Engineer: An arginine on a short helix of the sulfur carrier protein ThiS, from Verrucomicrobiota, meets both chains of our antibody Fv.

The target: MSIQLNGKPHPLTAPITLSALLESLGLGGKPVVAELNGQPVLPRNFPSSQIQPGDSLEIITLAAGG

The starting design: VH: QVQLLQSGAELVRPGSSVKISCKASGYTSTYPTMHWVKQRPGQGLEWIGQIYFRRLNIHYNGNFRDKATLTADKSSSTAYMHLSSLTSEDSAVYFCARVSTLYNEEEYWGQGTLVTVSA VL: DIQMTQSPASLSVSVGETVTITCRASENINNNLIWYQQKQGKSPQLLVYAADNLADGVPSRFSGSGSGTQYSLKINSLQSEDFGSYYCQHDWNHPYTFGAGTKLEIK

Predicted structure:
């Protein structure tokens, strides 16, 4: 069981929060734009947003200056 | 600092339409959601809908789907709301709100636009 | 659509008192709950997001709490600048409905 993460399969067998998923990817605390099934998830709602098997998730990191 | 400036007050006749603008200026994060809110005199707040600037996808409150049309111009950081077939029930102050998709507390509100529908 | 039932509709209190405003959602909104303050003639201002996170610049006498369907905004040691209207809003599922509001009047 998996999700689509930036267009590629990513293992997920049970629901987790978006904040937990981001932590597992080394992105905890970093400014990212997250789109869940085409919808933006606000950073203030990452801890409550559930990611489930079958979801499509797009994580967009903005280029740092320099 | 970010400022949201809405277009000026409108006095219009029943059956007509108006287009309200909401322009962001100053340094802001990219890809906001822009929300629209109605407040009739002495009444509470009513969510009309939102437009997401990255994809330009829109969600409406069902009560407004046949009343409001949301658009945006990314290059000018401006959101628009078109209200059609106006009746006295549409007389209200309309607010826009810009909510960041990057930072928890970047939320800015416009000053409101008064629309008065009068015979 | 998720209905937000806010109470009380109005409240008349003295400076220095503690008030609690409640907001009940018709279904679980998983702490996706926002509180706004609106002073007469002004735009709403963000007070609390995600049920219990106080926005920057909001005095610490304000606090949010709750989970599931039941949420509260508490104002300790009320100040004269706190009068106005207060609204809850959920941002769980579209549409993002508001509560009907609470008008806080200072005696």

Analyst: That is the target's Arg44. Numbering runs sequentially along each chain; antibody residues are marked heavy or light, and all others are the target's. Every structure and outcome here comes from computation, not experiment.

Engineer: The first round pairs heavy Arg55→His with light Trp92→Ser. The arginine forms salt bridges with Glu35 and Glu58; the tryptophan grazes Ser48.

Analyst: Together they are predicted to diminish binding sharply. No reliable pose emerges, so neither can be singled out.

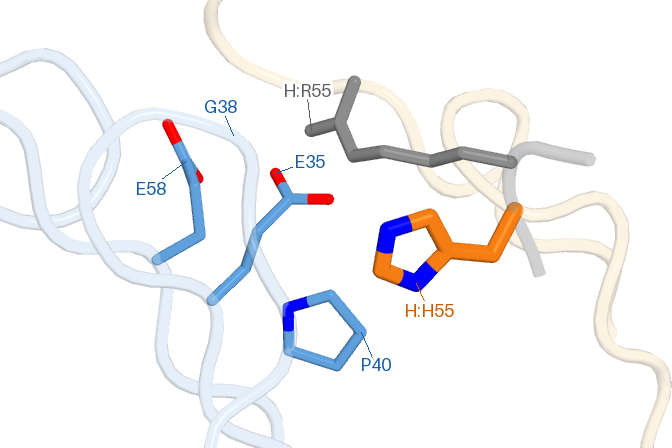
Heavy Arg55→His near Glu35 and Glu58, with the old side chain gray, the new one orange and target residues blue. Here and below, any dashes link polar atoms that lie close in one sampled model; the text counts only contacts that most of the models share.

Engineer: What about heavy Arg55→Leu with heavy Leu102→Ile? Besides those salt bridges, this alters a leucine lying against Pro31, Val32, Val33 and Leu62.

Analyst: That is expected to hurt badly. The pose is again too uncertain to show why.

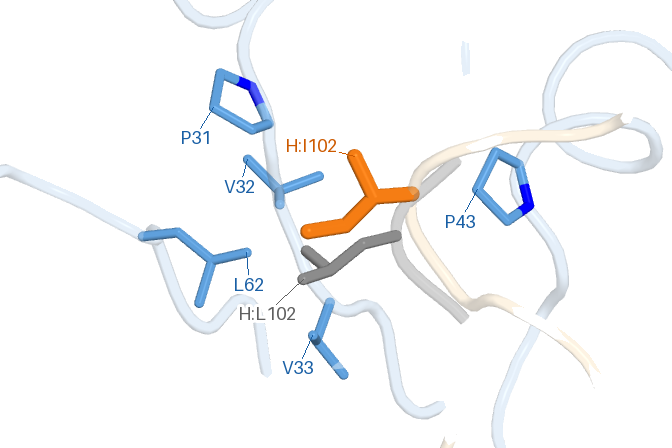
Heavy Leu102→Ile with Pro31, Val32, Val33 and Leu62.

Engineer: And heavy Glu107→Thr alone? The glutamate forms a salt bridge with Arg44.

Analyst: It is predicted to diminish binding greatly. Short, neutral threonine only brushes Arg44, so the lost charge pairing is the likely cause.

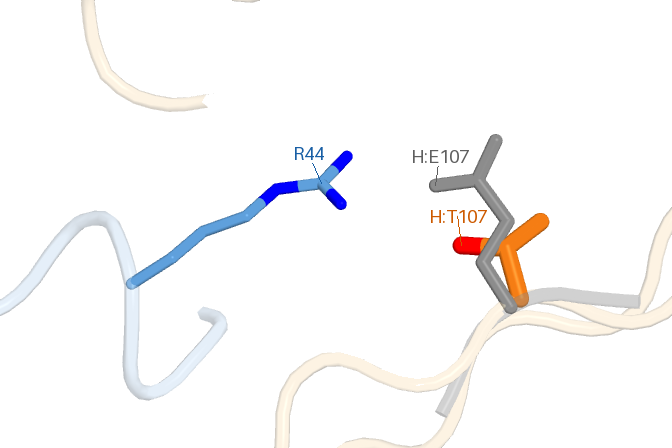
Heavy Glu107→Thr beside Arg44.

Engineer: Take heavy Leu102→Tyr, at that four-residue hydrophobic patch.

Analyst: Expect it to hurt considerably. Tyrosine keeps Pro31 and Leu62 but loses both valines, suggesting that leucine's shape fits better than a broad ring.

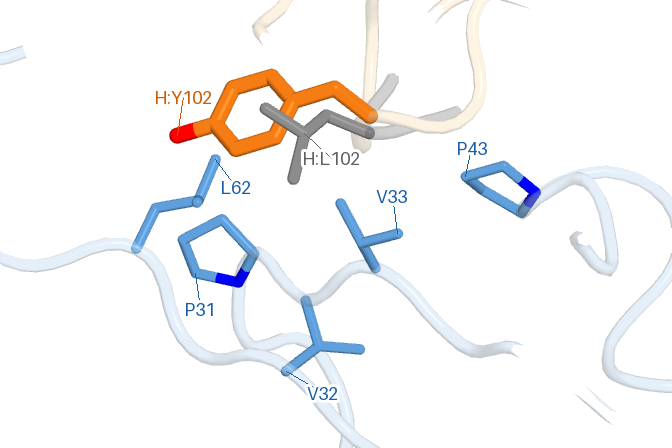
Heavy Leu102→Tyr with Pro31, Val32, Val33 and Leu62.

Engineer: Next come heavy Val99→Leu and heavy Glu107→Asp, whose old side chains contact Leu42 and Arg44 respectively.

Analyst: The pair is expected to hurt. Neither new residue holds a steady contact, the pose shifts, and heavy Tyr52 loses its packing on Glu35 and Pro40. Aspartate may be too short, though the leucine could also be responsible.

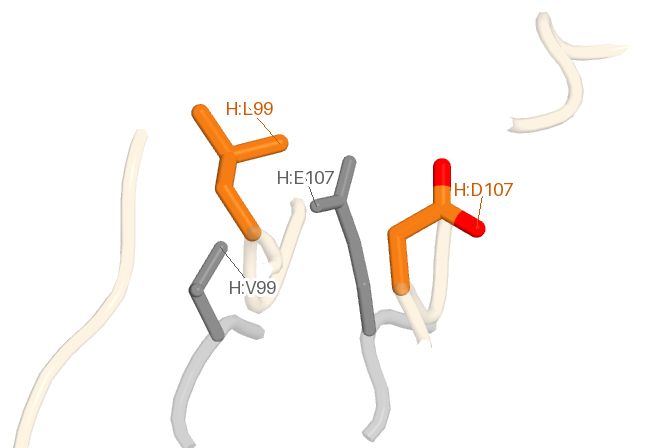
Heavy Val99→Leu and Glu107→Asp, with the old binder overlaid on the new pose and no target residue close enough to draw.

Engineer: How about heavy Thr101→Tyr? The threonine lightly touches Val32, Val33, Pro40, Leu42 and Pro43.

Analyst: It is predicted to diminish binding steeply. Tyrosine packs against Pro40, Val41 and Leu42, but heavy Asn104 loses Pro43. The ring probably crowds its own loop.

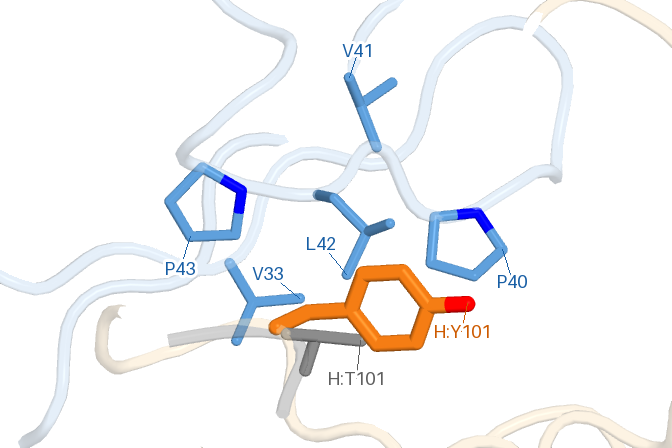
Heavy Thr101→Tyr among Pro40, Val41, Leu42 and Pro43.

Engineer: Heavy Pro32→Val changes a CDR-H1 residue with no stable target contact.

Analyst: This is predicted to boost binding, and the design becomes the parent. Valine makes no steady contact either, but heavy Tyr31 gains Val33, heavy Arg55 gains Gly38, and light Asn32 hydrogen-bonds to Asn45. Removing proline's backbone constraint may let the loop settle.

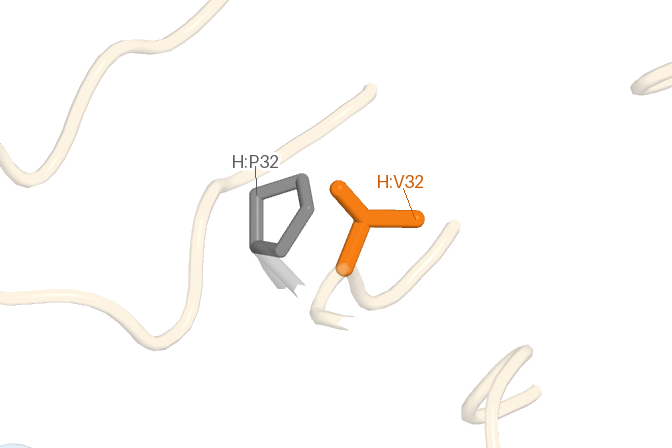
Heavy Pro32→Val, with no target residue close enough to draw.

Engineer: On that parent, what does heavy Tyr103→Trp do? The tyrosine rests on Pro31 and Pro43 and hydrogen-bonds to the Val32 backbone.

Analyst: It is expected to hurt. Tryptophan spreads over Pro31, Val32, Pro43 and Leu62, but that hydrogen bond goes, as does light Asn32's to Asn45. Extra packing apparently cannot repay them.

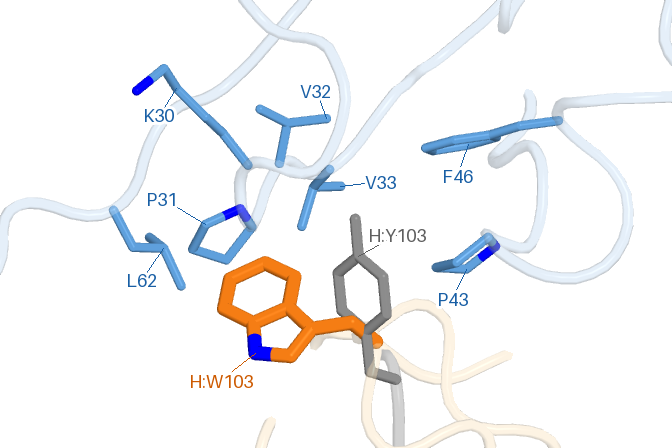
Heavy Tyr103→Trp with Pro31, Val32, Pro43 and Leu62.

Engineer: Now heavy Arg55→Asn with light His94→Phe. The arginine contacts Glu35, Gly38 and Glu58; the histidine skims Gln39.

Analyst: These are expected to help, and both carry forward. Asparagine hydrogen-bonds to the Gly38 backbone, phenylalanine still only skims Gln39, and light Ile34 gains Arg44, while heavy Arg54 loses Glu58 and Ile60. Either mutation may deserve the credit, but that arginine's salt bridges look dispensable.

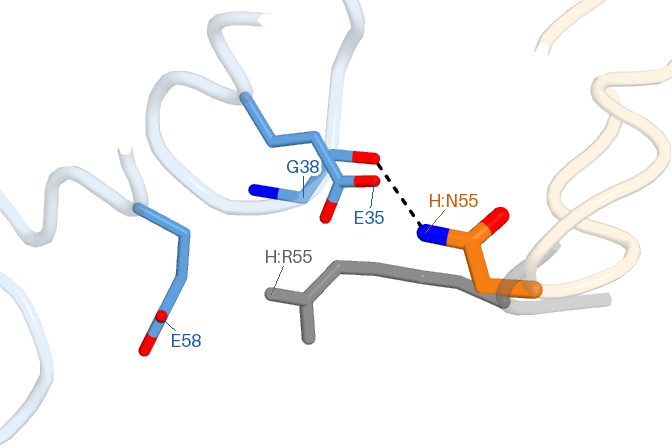
Heavy Arg55→Asn near Glu35, Gly38 and Glu58.

Engineer: And heavy Glu107→Met, replacing Arg44's salt-bridge partner?

Analyst: Binding is predicted to diminish. Methionine finds no lasting contact, and light Ile34 slips off Arg44. Taken with threonine and aspartate, this suggests the position needs both charge and reach.

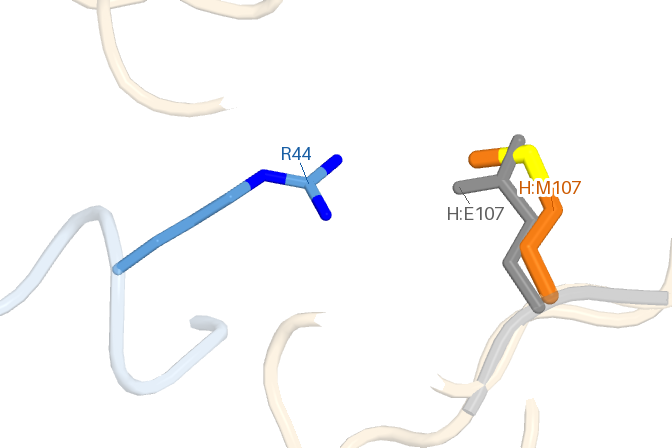
Heavy Glu107→Met beside Arg44.

Engineer: Consider heavy Asn55→Val and heavy Thr101→Val. The asparagine bonds to Gly38, and the threonine now sits against Pro40.

Analyst: Predicted binding is about unchanged, so the parent stays. Heavy Val55 loses Gly38, while heavy Val101, similar in shape to threonine, keeps Pro40 and adds Val33. The loss and gain may cancel.

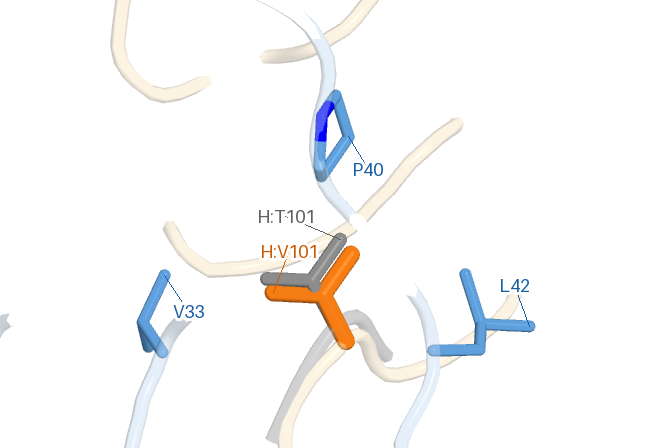
Heavy Thr101→Val with Val33, Pro40 and Leu42.

Engineer: What of heavy Thr33→Ile with heavy Asn104→Asp? The threonine just reaches Pro40; the asparagine packs against Pro43 and Arg44 and hydrogen-bonds to the latter's backbone.

Analyst: The combination is predicted to boost binding and becomes the parent. Isoleucine packs on Pro40, aspartate keeps asparagine's contacts, and heavy Tyr103 regains Pro31. Better nonpolar coverage or negative charge near Arg44 could each contribute.

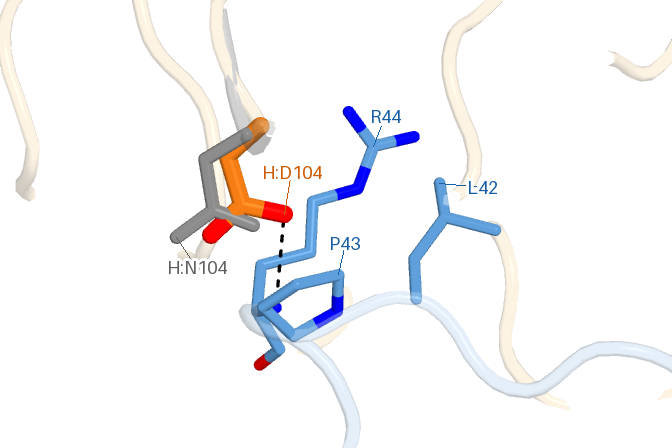
Heavy Asn104→Asp with Leu42, Pro43 and Arg44.

Engineer: Next is heavy Thr101→Tyr with light Asp91→Asn. The threonine contacts Pro40; the aspartate forms a salt bridge with Arg44 and a hydrogen bond with Asn45.

Analyst: That is expected to hurt severely. Light Asn91 loses both interactions. Tyrosine again covers Pro40, Val41 and Leu42, while heavy Leu102 loses Pro31 and Val32. Since tyrosine fares poorly alone, the cost of neutralizing the aspartate is unclear.

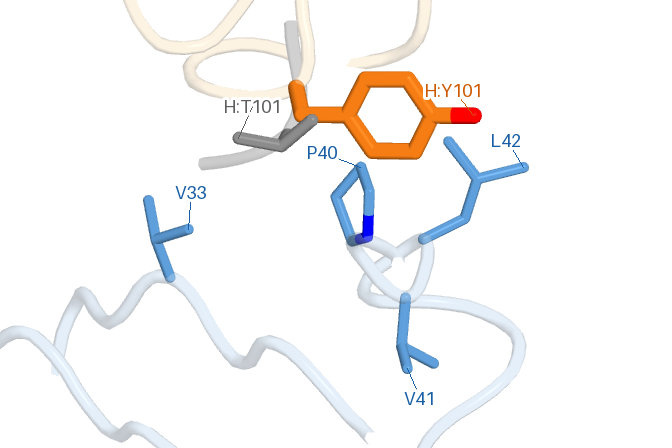
Heavy Thr101→Tyr with Val33, Pro40, Val41 and Leu42.

Engineer: How do heavy Tyr31→Val and heavy Tyr52→Arg fare? The first tyrosine covers Val33, Ile60 and Leu62; the second packs on Glu35 and Pro40 and hydrogen-bonds to Glu35.

Analyst: They are predicted to diminish binding drastically. No trustworthy pose remains, so losing the rings' packing is only a plausible explanation.

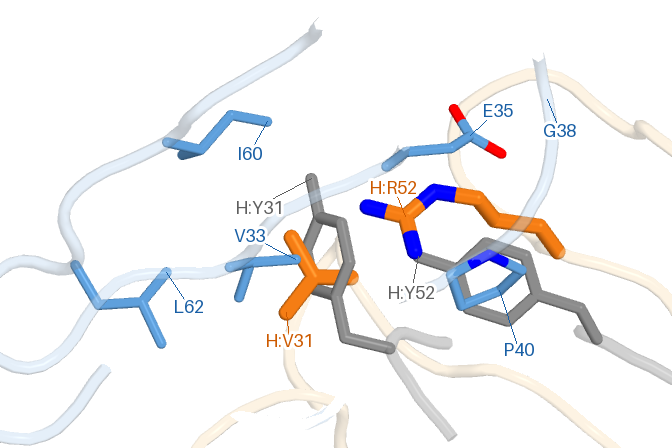
Heavy Tyr31→Val and Tyr52→Arg with Val33, Glu35, Pro40, Ile60 and Leu62.

Engineer: Try heavy Asn57→Thr with light Asn32→Tyr. The heavy asparagine hydrogen-bonds to the Gly38 backbone, the light one to Asn45 and Ser48.

Analyst: Expect this to hurt a great deal. Threonine makes no steady contact, tyrosine merely leans on Ser48, and heavy Asn55 also loses Gly38. The vanished hydrogen bonds probably explain it.

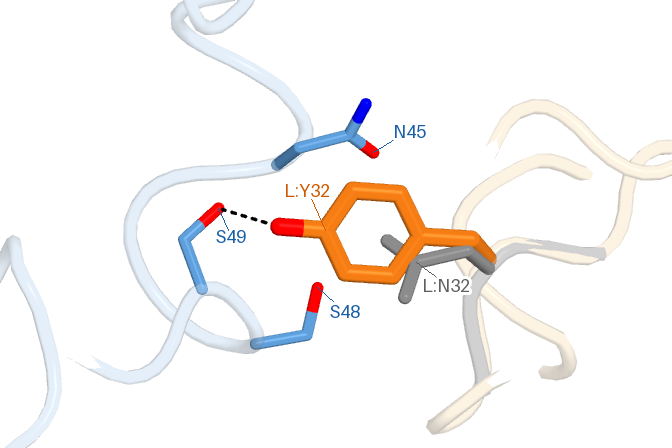
Light Asn32→Tyr with Asn45, Ser48 and Ser49, the old binder overlaid on the new pose.

Engineer: And heavy Tyr52→Leu with light Asn30→His? The tyrosine holds Glu35 and Pro40; the asparagine hardly touches Ser48.

Analyst: A large drop in binding is predicted. Leucine keeps Pro40 but loses Glu35, histidine remains marginal, and light Asn32 loses Asn45. Tyrosine's ring and hydroxyl are probably missed, although the mutation is not isolated.

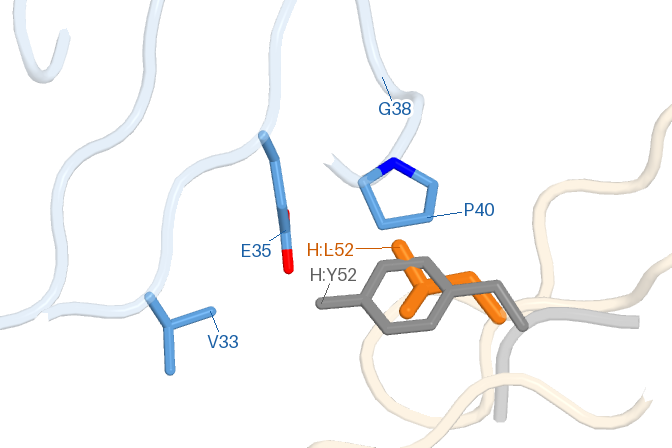
Heavy Tyr52→Leu with Val33, Glu35, Gly38 and Pro40.

Engineer: Which design comes out best overall?

Analyst: The one carrying heavy Pro32→Val, Thr33→Ile, Arg55→Asn and Asn104→Asp, plus light His94→Phe. It is predicted to bind far better than the start, with a confidently modelled interface.

Its sequence: VH: QVQLLQSGAELVRPGSSVKISCKASGYTSTYVIMHWVKQRPGQGLEWIGQIYFRNLNIHYNGNFRDKATLTADKSSSTAYMHLSSLTSEDSAVYFCARVSTLYDEEEYWGQGTLVTVSA VL: DIQMTQSPASLSVSVGETVTITCRASENINNNLIWYQQKQGKSPQLLVYAADNLADGVPSRFSGSGSGTQYSLKINSLQSEDFGSYYCQHDWNFPYTFGAGTKLEIK

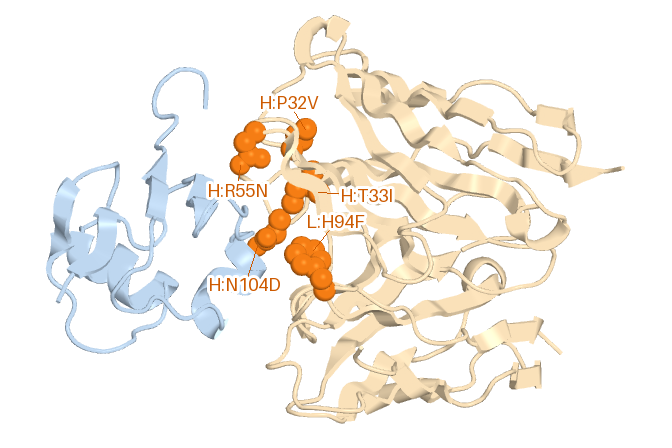
The final complex, target pale blue and binder pale orange, with side chains that differ from the start as orange spheres.

Engineer: So what does this target want?

Analyst: The predictions favor acidic residues around Arg44: aspartate at light 91 and heavy 104, and glutamate at heavy 107, although its salt bridge is not steady in the final model. The hydrophobic patch suits leucine at heavy 102 and tyrosine at heavy 31 and 103. Pro40 takes isoleucine at heavy 33 and a small branched residue at heavy 101, while Glu35 pairs with heavy Tyr52 and Arg54. Asparagines at heavy 55 and 57 and light 32 supply hydrogen bonds to Gly38, Asn45 and Ser48, and valine beats proline at heavy 32, apparently indirectly.

The predictions argue against bulkier side chains at heavy 101 to 103, shortening or neutralizing heavy Glu107, and trading hydrogen bonds for bulk.